Student: The target is a bacterial radical SAM core domain-containing protein: MFRDDELFLPIKVYIYLTNHCHYECDYCFLKEMKMLNTKEISKEDLEKIAYYLEKYKVPLVAICGGDPILHPKLIDFVQLLSEHKNYPTIATNAVDVSYEYLYQLKSAGIRYLQIGIDSLQYSKLDNYKENGHLRKVEKTVKYLKELGILYGFATCVTRKNIGELSKIASYAKETGAELLKLSTYDGENQVYKLTEIQKEELKIFVRQYNTDGIYVRYSPVQETLNYVSEYPSLTIYANGDLAIEETGDVIGNISTSEPAVEYKKYILEKWRTNK

The starting minibinder is: LEEEKKEVKEFIEWIKDAIRYLEFEKKGNEKDTVKPKDVKEAVKEAYDRNLKILKKELKELEEEQKELNKL

Backbone model:
Amino acid sequence: MFRDDELFLPIKVYIYLTNHCHYECDYCFLKEMKMLNTKEISKEDLEKIAYYLEKYKVPLVAICGGDPILHPKLIDFVQLLSEHKNYPTIATNAVDVSYEYLYQLKSAGIRYLQIGIDSLQYSKLDNYKENGHLRKVEKTVKYLKELGILYGFATCVTRKNIGELSKIASYAKETGAELLKLSTYDGENQVYKLTEIQKEELKIFVRQYNTDGIYVRYSPVQETLNYVSEYPSLTIYANGDLAIEETGDVIGNISTSEPAVEYKKYILEKWRTNK
Amino acid sequence: LEEEKKEVKEFIEWIKDAIRYLEFEKKGNEKDTVKPKDVKEAVKEAYDRNLKILKKELKELEEEQKELNKL
Repeated sequence: MFRDDELFLPIKVYIYLTNHCHYECDYCFLKEMKMLNTKEISKEDLEKIAYYLEKYKVPLVAICGGDPILHPKLIDFVQLLSEHKNYPTIATNAVDVSYEYLYQLKSAGIRYLQIGIDSLQYSKLDNYKENGHLRKVEKTVKYLKELGILYGFATCVTRKNIGELSKIASYAKETGAELLKLSTYDGENQVYKLTEIQKEELKIFVRQYNTDGIYVRYSPVQETLNYVSEYPSLTIYANGDLAIEETGDVIGNISTSEPAVEYKKYILEKWRTNK
Repeated sequence: LEEEKKEVKEFIEWIKDAIRYLEFEKKGNEKDTVKPKDVKEAVKEAYDRNLKILKKELKELEEEQKELNKL
């Protein structure tokens, strides 16, 4: 049995900083859960989170959510994490962001943005509320290059856009993105849900598609071999829930629980029960 | 007693799998070309810390298994 004072945390923690977003995409997980535009993490909870991340020396912090740039404390939080040697990244749509705001993020310690691009032909995929997403991203990418901030692209793969992946990968390479990260729509809307054949095609695409200057990763693909994730990632949602990224299991809440204690309890119980 | 022997054996196998997984992930970090070098070092240190804890627990469980097998 692990000693009580021996706490270990995941290498990476995801923080849904806010549920607010510029868009209402039809395949948005927050929209399907009726949580879109409902909550953001309070200043008090951000300070509590930063305290625990420093205490346990978590190296990687993925700031995500709806869109983190809509949280009024994002820059302050990035600075606090950077001072604590918790290396933050931000997942964002990268729209309507000024050069000055990005300069402030860089000054606070950000080194990488993960930019959402789900199609090169946005009229099919975006909630038609916003026309010209790609053009707005290109403006932001110009600023990122001038500032020396690294970036990559992320695509939520659905039945609608899976046929476009080679073009998206080529676009990522041509624009100088460091990587292309793929995730899947995992909800129940049949318009967007991948078939088992399409999931297999996606695995093949990821294994076979490599170009100089770009890596393609498929985050939710699990190997079915003898390897099991014994260190799942921790997610902190905007409502304070502590959850296991890979399973969705809620294990506590930041307002009442220490993240490392709940994480350790989950890991030990999972290992002993071997479900 | 036989249930205790089974549980210890199963837990040893799970810890071995966790060690193998973390060693695989550590090698992936070494090959990463996107992260800055100081970030990669911090990630390596975190893997090494967790591996040390797991390997210590494995050794203690293997000793417990030996004692149980004497009964």

Tutor: Every structure and binding effect we discuss is computed, not measured.

Student: Should I prioritize A46R when choosing which binders to make?

Tutor: No, predicted binding falls. The binder's Ala46, in helix 2, rests on the target's Pro59. Arginine keeps that contact, reaches Leu9 and Ile11, and hydrogen-bonds to the backbone of Tyr56 and Lys57. Meanwhile, the target's Tyr87 trades the binder's Ala42 for Pro36. The added contacts may not repay the cost of fitting a long side chain here.

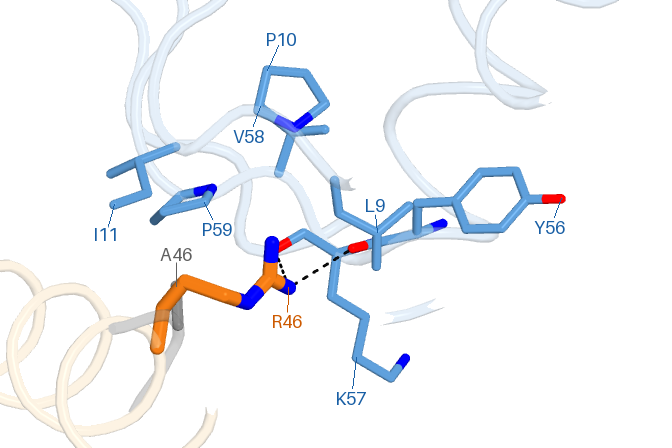
A46R near target Leu9, Ile11, Tyr56, Lys57 and Pro59, with the old side chain gray, the new one orange and target residues blue. The close-ups each come from a single predicted structure, whose polar contacts are dashed; some don't hold up in repeat predictions, and the text doesn't count them.

Student: How would you characterise the effect of R49D?

Tutor: Neutral: predicted binding is about the same. The binder's Arg49, in helix 2, lies against the target's Lys57, while aspartate finds no lasting partner. Perhaps removing a positive charge beside that lysine offsets the lost packing.

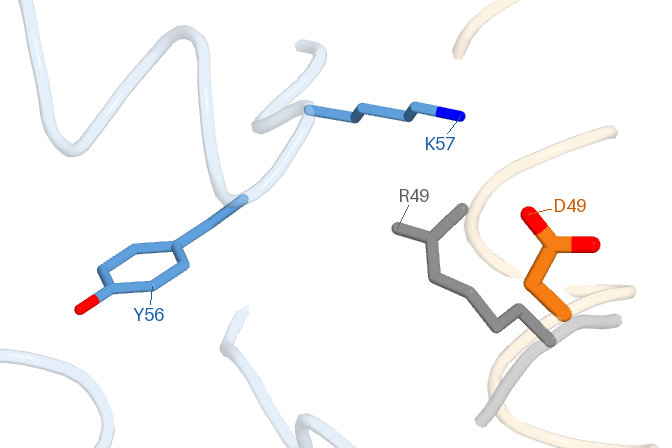
R49D beside target Tyr56 and Lys57.

Student: Would you keep the R20Y variant or drop it?

Tutor: Either way; modelled binding hardly shifts. The binder's Arg20, in helix 1, only grazes the target's Asn226, and tyrosine makes no stable contact, so little seems to be at stake. The starting design remains the reference.

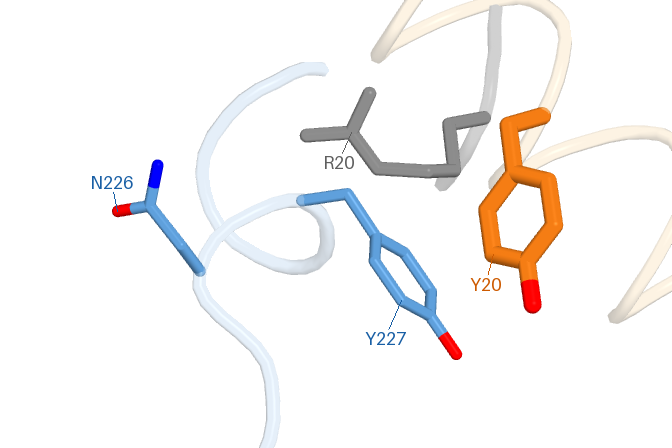
R20Y near target Asn226 and Tyr227.

Student: Which is predicted to bind more tightly, R49L or the reference?

Tutor: The reference, by a wide margin. Leucine loses the contact with the target's Lys57, but so does the tolerated aspartate, so that loss cannot explain the gap. This position may prefer a polar side chain.

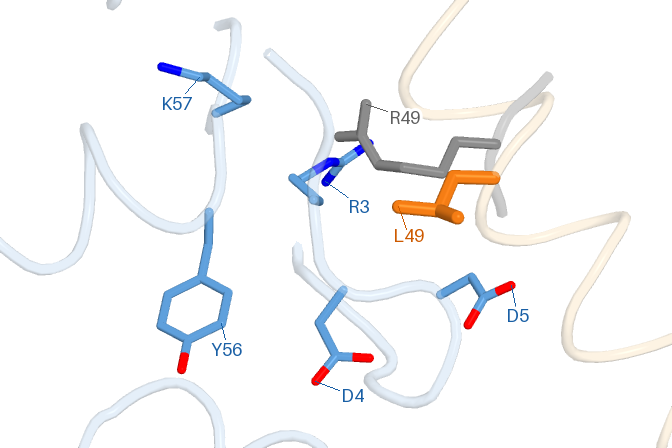
R49L with target Asp5, Tyr56 and Lys57.

Student: Choose one label for F11R: beneficial, detrimental or neutral.

Tutor: Beneficial in the predictions, and it becomes the reference. At binder position 11, in helix 1, both phenylalanine and arginine lie against the target's Trp271. Arginine can pair its charge with an aromatic face while tolerating water, which might help. The contacts don't establish why, though: elsewhere, the binder's Val34 loses the target's Tyr112, and its Ile53 and Leu54 lose Phe2.

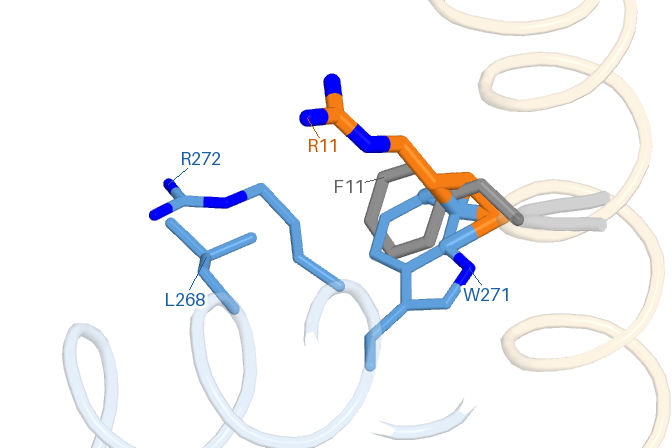
F11R beside target Leu268, Trp271 and Arg272.

Student: Would V43Y hurt the binder's grip on the target?

Tutor: Yes, it is expected to weaken it greatly. The binder's Val43, in helix 2, nestles against the target's Pro59 and Leu60. With tyrosine, no reliable binding arrangement emerges. The large ring probably overfills a hydrophobic spot suited to valine.

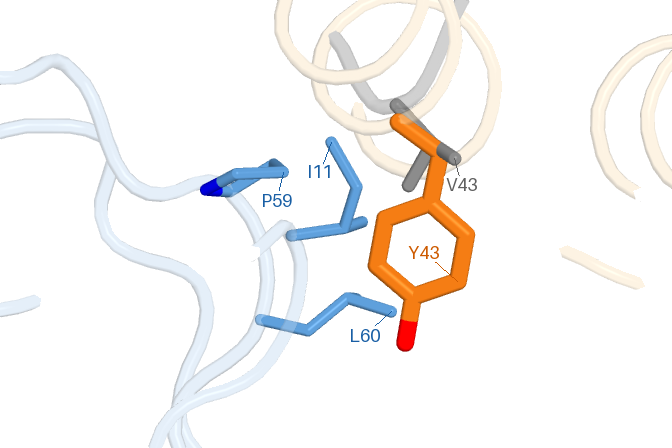
V43Y laid onto the earlier design's pose, near target Ile11, Pro59 and Leu60.

Student: Does E7D deserve priority?

Tutor: Not particularly; computed binding is essentially unchanged. The binder's Glu7, in helix 1, has no regular partner, whereas aspartate forms a salt bridge with the target's Arg272. Such pairs often add little when water competes for them, which may apply here. The reference keeps Glu7.

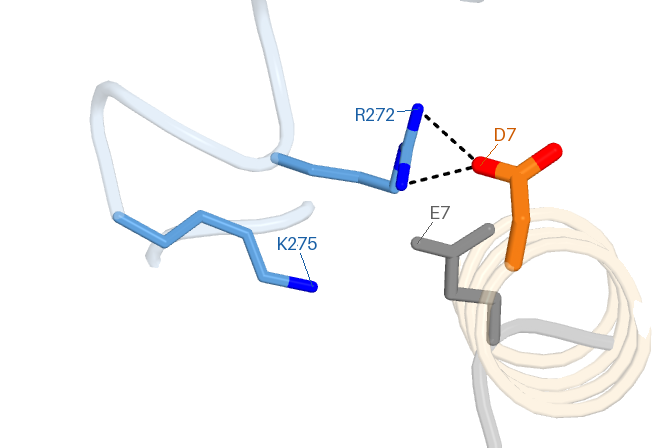
E7D near target Arg272 and Lys275.

Student: What is the effect of E3M/R49V?

Tutor: Strongly unfavourable for predicted binding. In the reference, the binder's Glu3 in helix 1 makes no persistent contact, while Arg49 now hydrogen-bonds to the backbone of the target's Tyr56. Valine's side chain cannot do that, and the candidate has no trustworthy placement. Position 49 is the likelier culprit, but the pair doesn't isolate it.

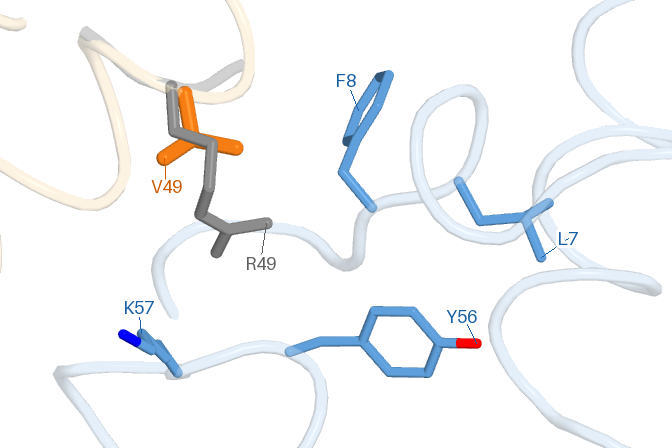
R49V laid onto the earlier design's pose, near target Phe8, Tyr56 and Lys57.

Student: Keep or drop R49W?

Tutor: Drop it; predicted binding suffers badly. Tryptophan replaces the arginine that bonds to the target's Tyr56 backbone, and the model cannot place the binder with confidence. Together with leucine, this suggests that hydrophobic side chains suit position 49 poorly.

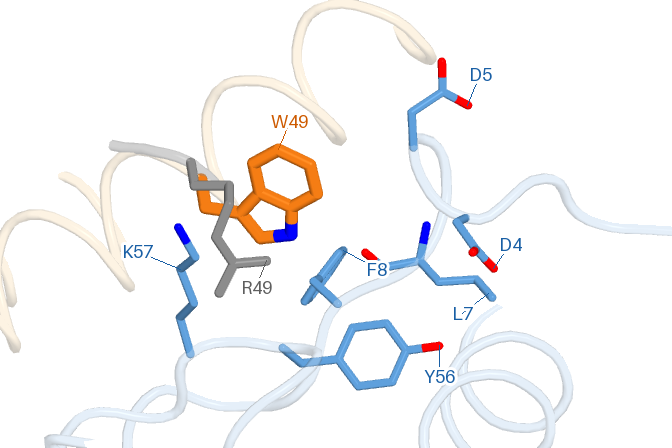
R49W laid onto the earlier design's pose, near target Asp5, Phe8, Tyr56 and Lys57.

Student: Compare R49V/I53L with the reference: which binds more tightly in the model?

Tutor: The reference, by far. Besides removing Arg49, this candidate reshapes the binder's Ile53, which sits further along helix 2 against the target's Glu6 and Phe8. The bound arrangement becomes uncertain. Valine at 49 could account for that, so leucine at 53 can't be judged separately.

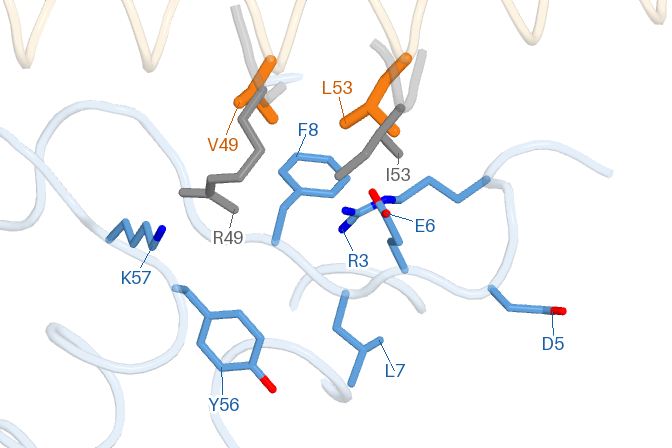
R49V/I53L near target Glu6, Phe8, Tyr56 and Lys57.

Student: Which label fits V39L/R49K?

Tutor: Detrimental, with a large predicted loss. The binder's Val39, in helix 2, leans on the target's Tyr87, and Arg49 bonds to Tyr56. The candidate yields no dependable complex. Leucine may crowd Tyr87, or lysine may keep arginine's charge without its hydrogen-bonding geometry; we can't tell which matters.

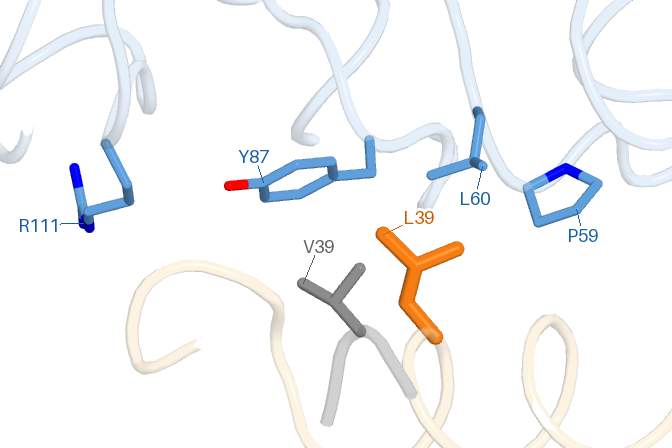
V39L among target Pro59, Leu60, Tyr87 and Arg111.

Student: Would Y21I loosen the binder's hold?

Tutor: No, it is predicted to improve it, and it joins F11R in the reference. The binder's Tyr21, in helix 1, touches the target's Tyr231. Isoleucine keeps that contact and adds Ser229, Glu230 and Trp271. The binder's Glu25 also gains a hydrogen bond to Tyr231's backbone, and Arg49 packs against Lys57. The smaller, branched side chain seems to let the helix settle more snugly.

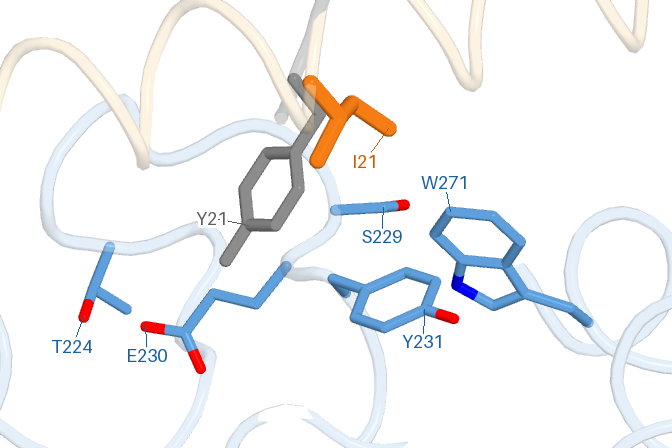
Y21I with target Ser229, Glu230, Tyr231 and Trp271.

Student: Should A46V be high on my list to make?

Tutor: No, predicted binding falls steeply. Valine retains alanine's contact with the target's Pro59 and adds Ile11 and Lys57, but the binder shifts and its Arg49 loses Lys57. Since arginine also fares worse here, position 46 probably needs to stay small for helix 2 to seat properly.

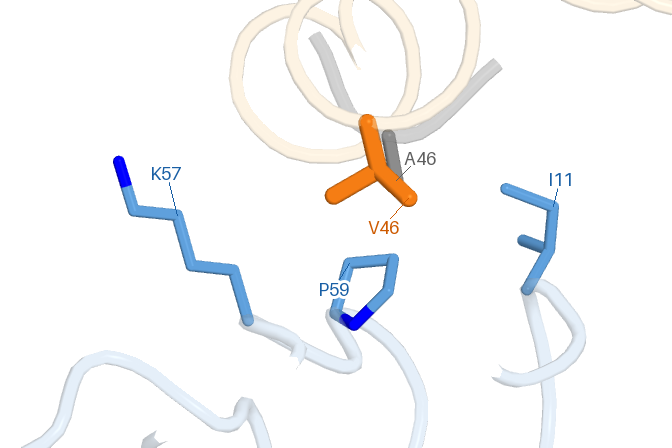
A46V beside target Ile11, Lys57 and Pro59.

Student: How would you describe the effect of W14L/K35L?

Tutor: Favourable: modelled binding improves, and both mutations enter the reference. The binder's Trp14, in helix 1, contacts the target's Ile267, Trp271 and Arg272; leucine exchanges Arg272 for Leu268, a more hydrophobic match. In the binder's loop, Lys35 touches the target's Leu60, while leucine has no steady partner. Nearby, the binder's Asp32 gains a salt bridge with the target's Arg217, perhaps helped by the lysine's removal. Neither mutation can take the credit alone.

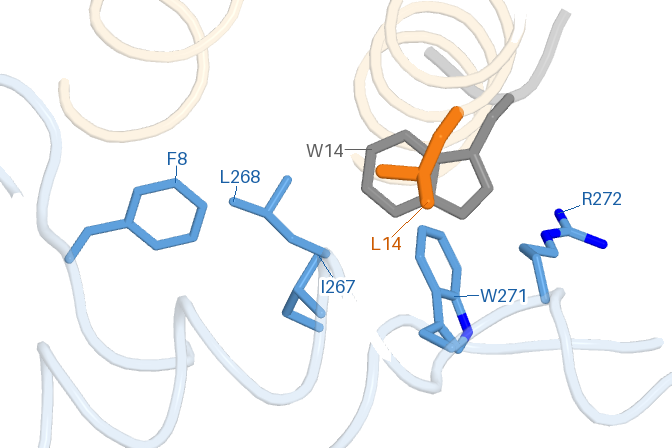
W14L near target Ile267, Leu268, Trp271 and Arg272.

Student: Would you keep Y47M or let it go?

Tutor: Let it go; computed binding is much weaker. At binder position 47, in helix 2, tyrosine and methionine both contact the target's Ile11. The binder's Glu25 picks up the target's Ser229, but the Asp32 bridge to Arg217 disappears. The rigid ring may brace the interface better than flexible methionine, though the local contacts don't show it.

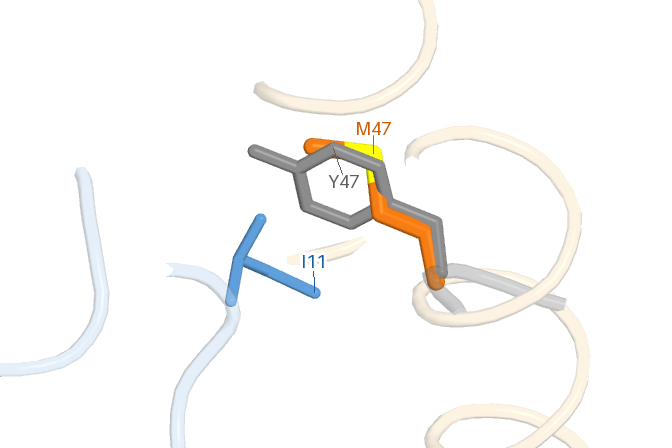
Y47M beside target Ile11.

Student: Which has the tighter predicted binding, V39A/A42L or the reference?

Tutor: Neither; they look equivalent. The binder's Val39 and Ala42, both in helix 2, rest on the target's Tyr87. Ala39 still reaches it, but Leu42 only brushes Pro59 and Lys85. The binder shifts and its Pro36 meets Tyr87, possibly compensating. The reference stays as it is.

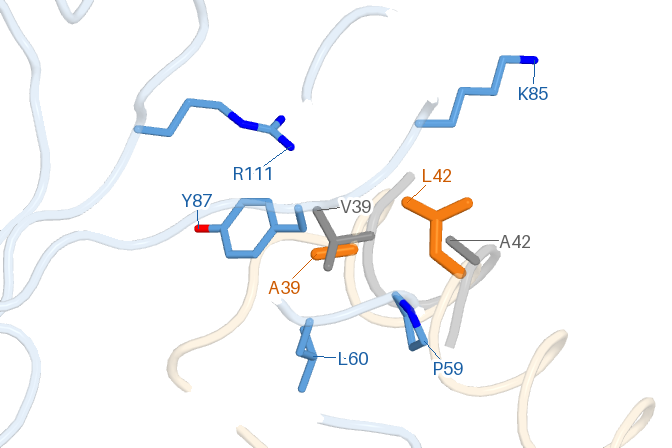
V39A/A42L near target Pro59, Lys85 and Tyr87.

Student: Is E25S/A42L beneficial, detrimental or neutral?

Tutor: Detrimental to predicted binding. The binder's Glu25, in helix 1, bonds to the target's Tyr231 backbone but sits near the like-charged Glu230. Serine removes that charge and bonds to the backbone of both Ser229 and Tyr231. Leu42 again leaves Tyr87 and skims Pro59 and Lys85. The binder's Ile15, Pro36 and Ile53 gain contacts with the target's Leu268, Tyr87 and Leu7, respectively. However, its Leu14 loses Trp271, and its Ala18 and Ile21 lose Tyr231. That lost aromatic packing may outweigh the gains, though neither mutation is isolated.

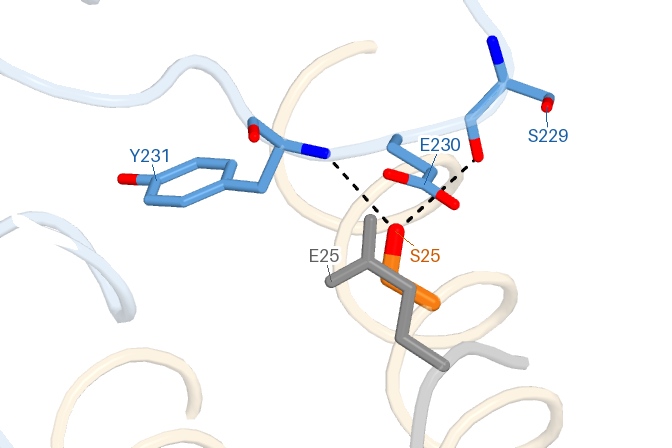
E25S beside target Ser229, Glu230 and Tyr231.

Student: Which design is best overall?

Tutor: The one carrying F11R, W14L, Y21I and K35L. It has a confidently modelled interface and is predicted to bind far better than the start: LEEEKKEVKERIELIKDAIRILEFEKKGNEKDTVLPKDVKEAVKEAYDRNLKILKKELKELEEEQKELNKL

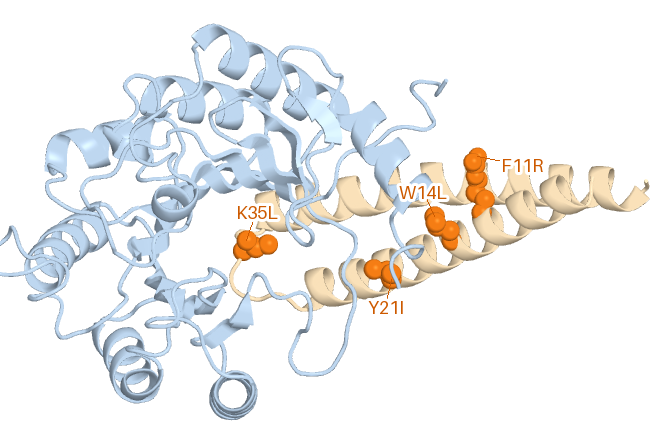
The final complex, with the target pale blue, the binder pale orange and side chains that differ from the start as orange spheres.

Student: So what does this target want from a binder?

Tutor: On binder helix 1, the predictions favor compact hydrophobic side chains: Leu14, Ala18, Ile21 and Leu22 cover the target patch formed by Tyr231, Ile267, Leu268 and Trp271. Arginine beats phenylalanine at 11 and ends up against the target's Leu268.

On helix 2, they favor a close fit, with Val43 and a small Ala46 against the target's Pro59, and aromatic Tyr47 against Ile11. Position 49 seems to need polarity: arginine bonds to the target's Tyr56 backbone, and aspartate is tolerated in the starting design. The binder's Asn50, Ile53 and Leu54 surround the target's Phe8, while Asp32 and Asp38 pair with its Arg217 and Arg111, although their individual contributions are untested.

The predictions argue against enlarging 43 or 46, putting hydrophobic residues at 49, or swapping Tyr47 for methionine. Added contacts alone are a poor guide; check that the surrounding packing survives.